A phenylalanine lay among the strands of the site, with leucine and threonine side chains nearby and acidic residues on the neighbouring stretch of chain. It belonged to the target, an IraD/Gp25-like domain-containing protein from Helicobacter, and the binder was a 122-residue nanobody. All structures and effects described here were predicted by computation, and none was checked at the bench.

Target sequence: MYQLSIEENIKRILQTTKHTVPLCPNLGLSQDFIDKPLTQATLLQLKDEILEQIALYEPRINAKDISIEAREGILNIFITTQDTLLQINAL

Starting nanobody, numbered sequentially rather than by an antibody scheme: QVQLQESGGGLVQAGGSLRLSCAASGNTSNIKFMGWYRQAPGKERELVAGIYSDGSITYADSVKGRFTISRDNAKNTVYLQMNSLKPEDTAVYYCAVLKVIDPGGGDSENYWGQGTQVTVSS

The predicted pose of the binder on its target:
């Protein structure tokens, strides 16, 4: 069975909108973040949702914290886990 | 390539203080996180504290209020001020750095220091 790498799976999660995958409707980010400017409050909500999604759908890591960098239409997610540091480029 | 030099560890009595330093040298462009992990004998490595490039800071719950992380951007150096030390803080402390290698392509690398021993006696 093909299994995505940790980074590939996290990218899939970040590129998926909730309720667009019929067999896994909770997978992905809420529509509330589509085409919205990232305010400080929205950024905190996005961080919380990403942590929840990783906890549900990428159990190979224990994400401790994230930071989000948005510039020029590119969303970079920096994840600290219990023993590694990840960077995910998501758009 | 990034080289990390840790310093400031040692032996201290409970209730005491230590300040750890981690200086990054070499190609330090695009460092997005600098921080500290620790590993005690027989335990898993754990995140202690870190600073992201946007200035945001994270702490492990077990050190909040006792430890303070700070950064000197001119020196590419991160400091961990450890106050009110307890015997359970005894561990090897590792500096950790995330560097983006290809800013547009999503390539990144982790860099880890050699570790500095902190021993807190009761």

That phenylalanine, F78, was covered by the nanobody's K32 in CDR1, Y52 in CDR2 and L98 in CDR3. Target L85 met binder F33, Y37, L98 and N110, while K32 also formed a salt bridge with target E69. Each design was compared with the parent sequence, meaning the best one up to that point.

The first substitution, G105N in CDR3, left predicted affinity about the same. The glycine had only grazed target N89, and the asparagine found no lasting partner, so there was little to gain or lose. It was not kept.

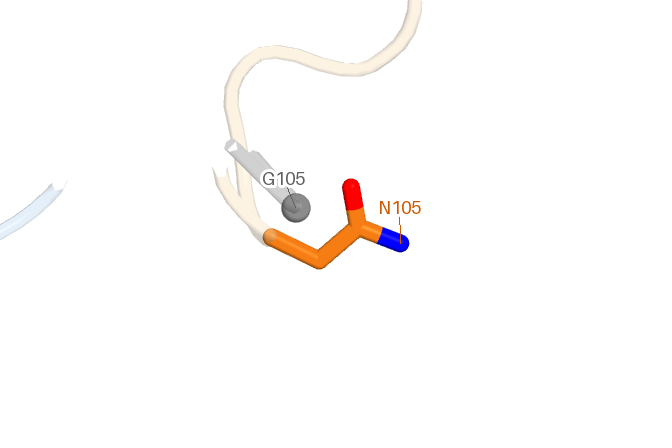
G105N, with the old residue in gray and the new one in orange; target residues, blue in the close-ups, are too distant to appear here. Only one of the repeated predictions is pictured each time, with dashes for its possible hydrogen bonds; the discussion ignores those that don't recur across predictions.

V100K with S108H, both in CDR3, gave much lower predicted affinity. V100 had rested against target Q87, which S108 only brushed, and the new design could not be placed reliably on the target. Putting a charge where a small hydrophobic side chain had packed may have been costly, but the histidine could also have contributed.

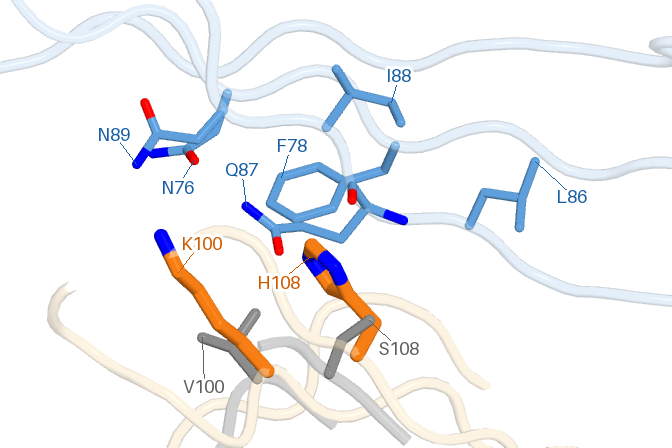
V100K and S108H overlaid on the parent's pose, near target F78, Q87 and N89.

Pairing Y52F in CDR2 with N110L in CDR3 lowered predicted affinity sharply. Y52 had hydrogen-bonded to target D65 and T80, and N110 to target T84 and the backbone of L85. Both substitutions removed polar groups, and without a dependable model of the complex, this design alone could not show which loss mattered.

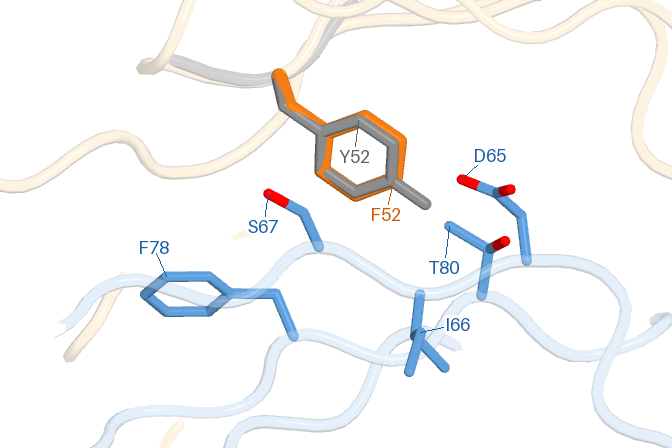
Y52F superimposed on the parent's pose, with target D65, S67, F78 and T80.

With L98A and S108I in CDR3, predicted affinity was again far lower, and no convincing binding mode emerged. L98 had lain against target F78 and L85. Alanine would probably leave a gap between those hydrophobic side chains, although its effect could not be separated from that of the isoleucine near target Q87.

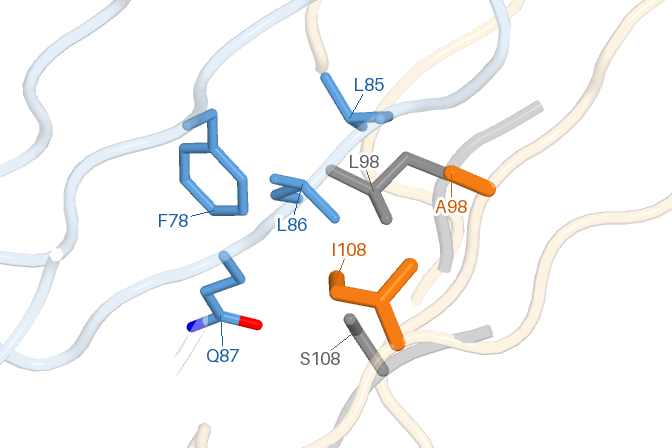
L98A and S108I beside target F78, L85, L86 and Q87.

The CDR3 pair G105S and S108D produced lower predicted affinity. The original residues had made only glancing contact with target N89 and Q87, respectively, yet the nanobody's placement became uncertain. Such faint contacts did not explain the loss.

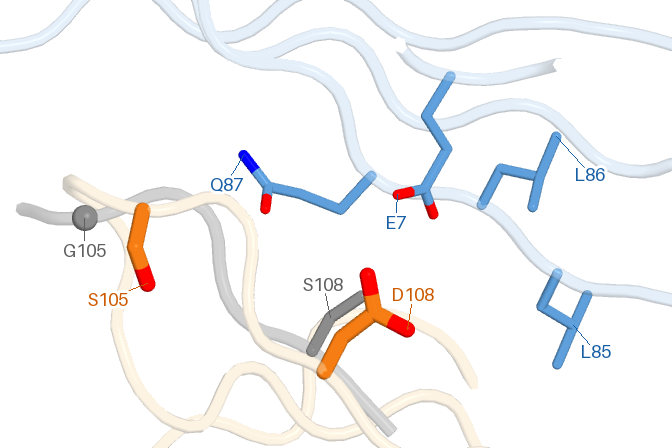
G105S and S108D, shown with target E7, L85, L86 and Q87.

A design carrying L98H and N110D had much lower predicted affinity and no well-defined docking. Histidine brought a polar ring to the position facing target F78 and L85, while aspartate removed the amide's ability to donate a hydrogen bond near target T84 and L85. Either could have been responsible.

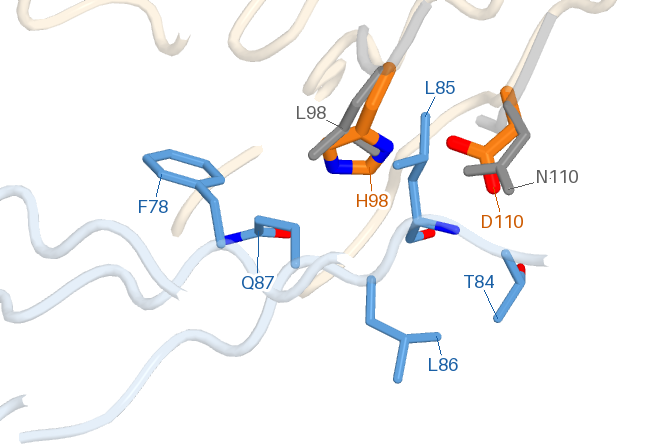
L98H and N110D placed on the parent's pose, with target F78, T84 and L85.

N110W by itself sent predicted affinity far lower. The complex could no longer be modelled with confidence, and this time a single position was responsible. The small amide had bonded to target T84 and the L85 backbone, and a bulky indole presumably could not reproduce that close polar fit.

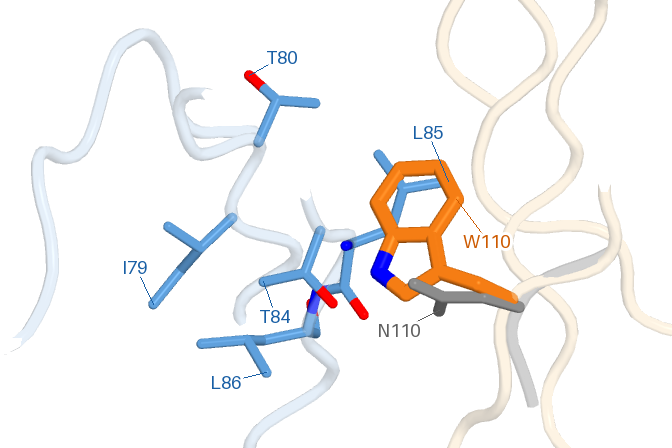
N110W overlaid on the parent's pose, near target T80, T84, L85 and L86.

D107I, also in CDR3, made no appreciable difference to predicted affinity. Both side chains merely skimmed target Q87. Elsewhere, binder L98 reached target L86 and binder K32 moved away from the like charge of target R71, while binder Y52 lost its hydrogen bond to target D65. The starting nanobody remained the parent sequence.

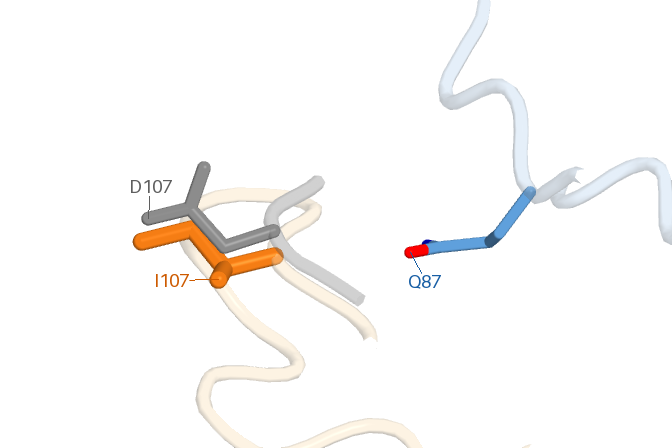
D107I next to target Q87.

Y52F alone gave higher predicted affinity and was carried forward. The ring gave up its hydrogen bonds to target D65 and T80 but still lay against D65, S67, F78 and T80, and now touched I66 too. Its CDR2 neighbours supplied new hydrogen bonds, D54 to target S67 and T58 to target D65. The ring's packing thus seemed to matter more than its hydroxyl, which also pointed to N110L as the likely problem in the earlier pair.

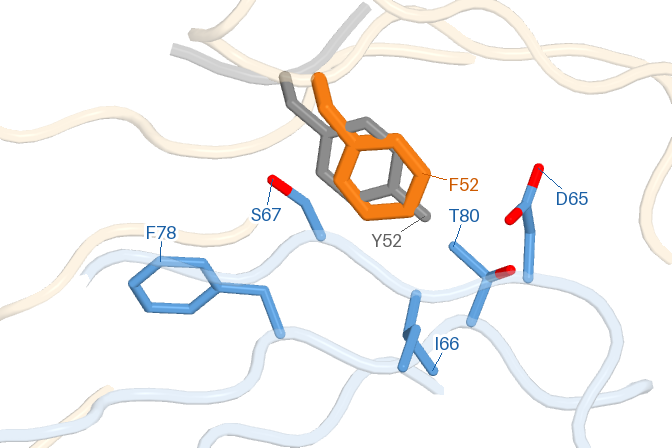
Y52F among target D65, I66, S67, F78 and T80.

On this new parent sequence, L98K made predicted affinity much lower. The leucine's contact with target F78 and L85 gave way to a complex with no trustworthy arrangement. A lysine there would probably have to shed water against hydrophobic side chains that offered its charge nothing in return.

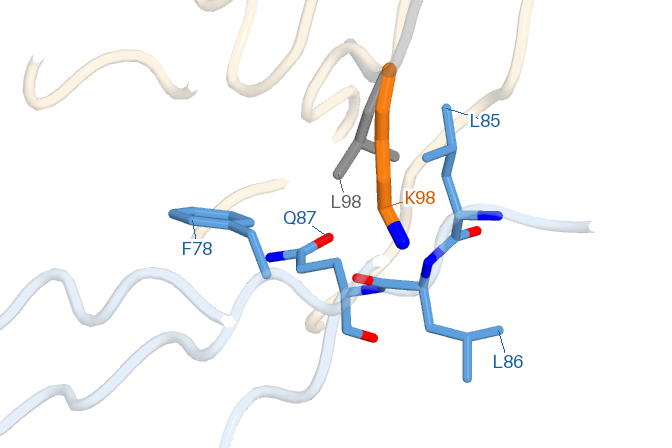
L98K superimposed on the parent's pose, facing target F78, L85, L86 and Q87.

V100L and P103W together in CDR3 raised predicted affinity, and both entered the parent sequence. L100 kept the valine's contacts with target F78 and Q87. Where the proline had made a backbone hydrogen bond to target N89, the tryptophan spread across target E69, A70, R71, I74 and N76, bonding to the R71 backbone and, through its own backbone, to N76. Binder S53 also gained a hydrogen bond to target E69, while binder N110 lost its bond to target T84. The broad new surface under the indole was a plausible explanation, but neither substitution was tried alone.

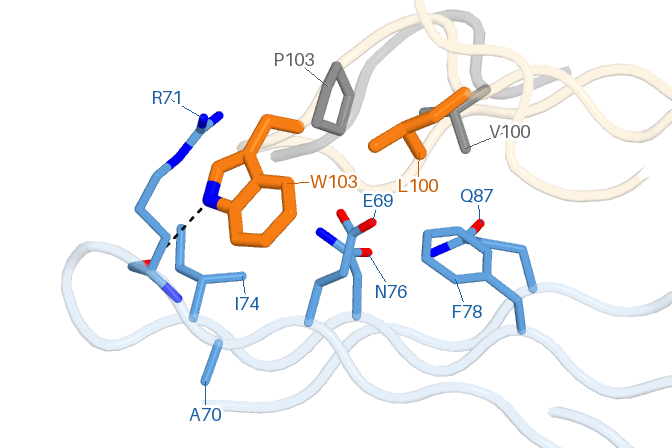
V100L and P103W with target E69, R71, I74, N76, F78 and Q87.

Combining T58H in CDR2 with L100I in CDR3 resulted in far lower predicted affinity. The histidine added contact with target K64 and a hydrogen bond to D65, and the isoleucine still met target F78 and Q87, so the local contacts gave no clear reason. Farther off, binder L47 lost a backbone hydrogen bond with target Q82 and binder Y37 lost its packing against target T84, perhaps reflecting a shift in how the framework sat.

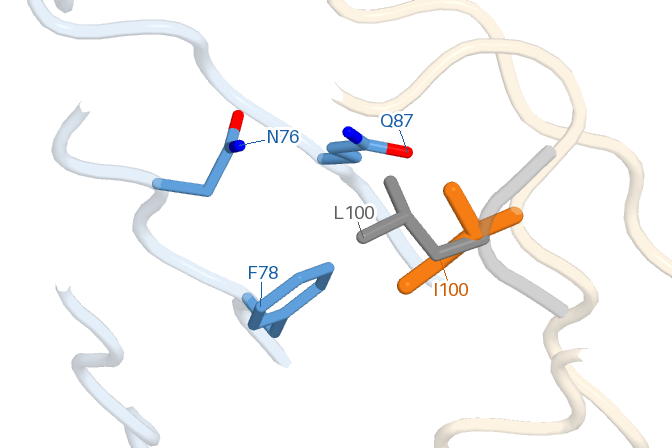
L100I beside target N76, F78 and Q87.

For I57V in CDR2 with S108I in CDR3, predicted affinity was much lower. Position 57 stayed at the fringe of target D65, and I108 added target L86 to the serine's contact with Q87. Nothing in those contacts accounted for the drop. Every design that replaced S108 had fared worse, though always with a second substitution present.

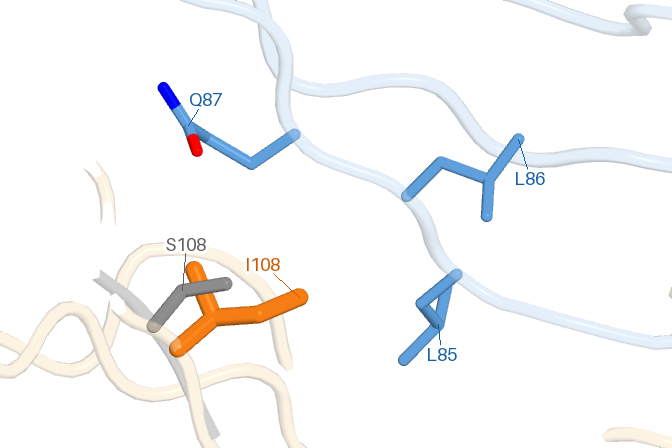
S108I alongside target L85, L86 and Q87.

L98M left predicted affinity essentially unchanged and was not adopted. Methionine preserved the leucine's contacts with target F78, L85 and L86 and extended to Q87. Set against the lysine result, this suggested that the position tolerated a different shape provided the side chain stayed hydrophobic and similar in size.

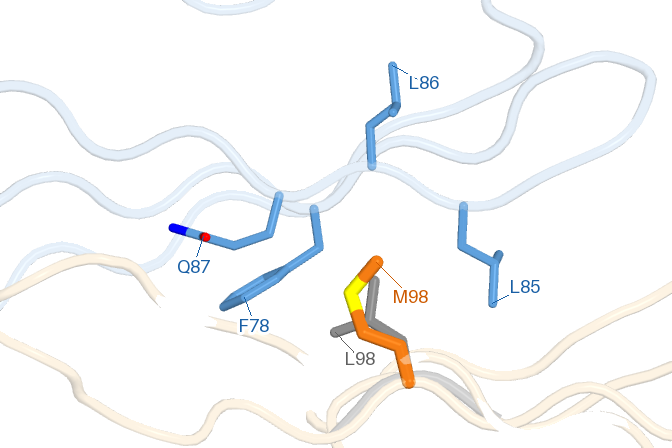
L98M against target F78, L85, L86 and Q87.

In CDR2, F52V lowered predicted affinity. Of the target residues the ring had covered, D65, I66, S67, F78 and T80, valine reached only S67, and binder D54 lost its hydrogen bond to that serine. New bonds from binder S56 to target D65 and binder S108 to target Q87 apparently did not make up for the missing ring.

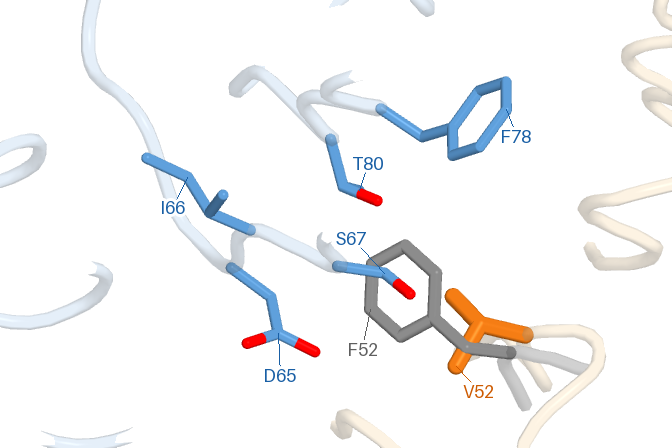
F52V with target D65, I66, S67, F78 and T80.

F52R with D54E also came out lower in predicted affinity. The arginine formed a salt bridge with target D65 and hydrogen bonds to S67 and T80, but it no longer packed against F78 or T80. The longer glutamate lost the aspartate's bond to target S67. Polar contacts seemed a poor exchange for aromatic packing, although D54E may have shared the cost.

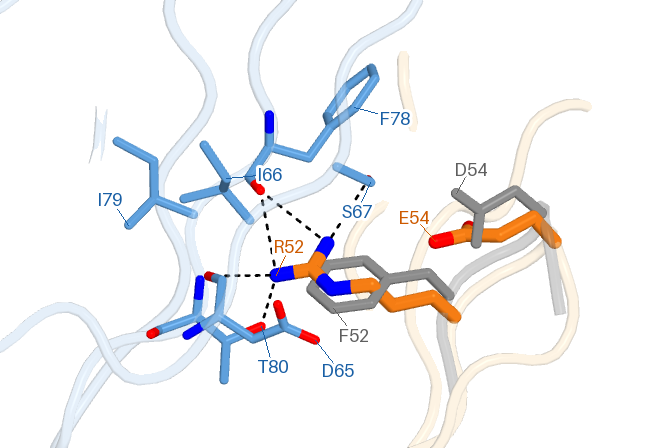
F52R and D54E near target D65, S67, F78 and T80.

F33I in CDR1 with G105N in CDR3 gave higher predicted affinity, and both were kept. Isoleucine retained the phenylalanine's contacts with target T80 and L85 and added F78, while N105 hardly met target N89. Binder A96 now touched target L85, binder T58 reached target K64, and binder S108 hydrogen-bonded to target Q87. Since G105N had been neutral alone, a better fit of I33 was the likelier cause, though that earlier comparison used a different parent sequence.

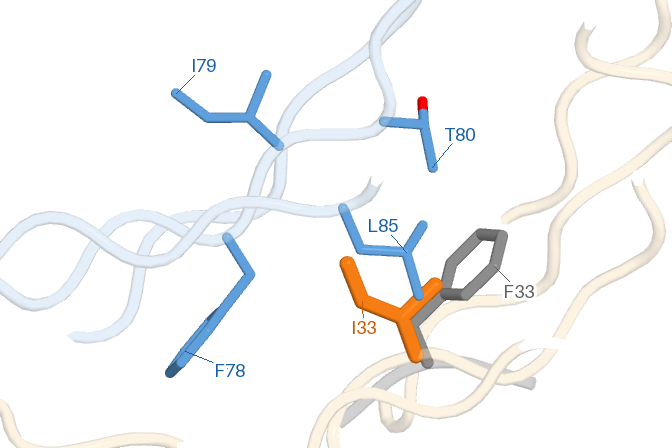
F33I among target F78, I79, T80 and L85.

The best design overall carried F33I, Y52F, V100L, P103W and G105N. Its predicted affinity was far higher than the starting nanobody's, and its interface was modelled with confidence.

Final sequence: QVQLQESGGGLVQAGGSLRLSCAASGNTSNIKIMGWYRQAPGKERELVAGIFSDGSITYADSVKGRFTISRDNAKNTVYLQMNSLKPEDTAVYYCAVLKLIDWGNGDSENYWGQGTQVTVSS

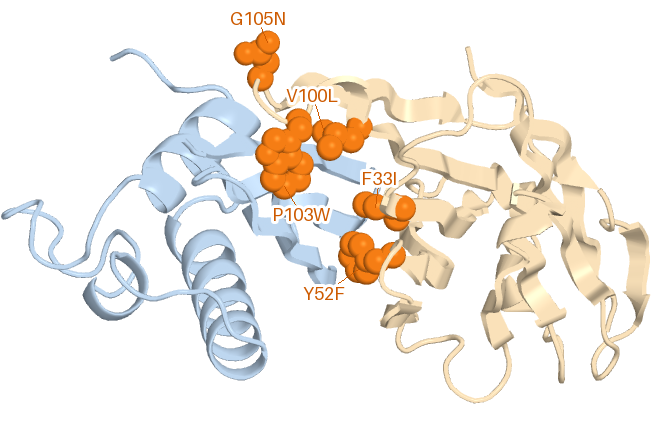
The final complex, with the target in pale blue, the nanobody in pale orange and the side chains that differ from the start as orange spheres.

The predictions favored a binder that enclosed target F78 and L85 in hydrophobic side chains: isoleucine at 33, phenylalanine at 52, leucine or methionine at 98, and leucine at 100. The best design extended this cover with tryptophan at 103 over target E69 to N76, though that residue's benefit was seen only together with L100. Around this core, the models favored polar partners, with binder K32 paired to target E69, D54 and T58 bonded to target S67 and D65, S108 bonded to target Q87, and Y37 and N110 holding the target's backbone. Binder positions 105 and 107 mattered little in the single substitutions tried.

The predictions argued against a charge at binder position 98, a small side chain at 52, and a large hydrophobic replacement for N110. Less certainly, because the evidence came from pairs, they also disfavored shrinking L98, putting a positive charge at 52 or 100, combining H58 with I100, and replacing S108. Added hydrogen bonds or a salt bridge did not rescue predicted affinity in designs that gave up packing against target F78.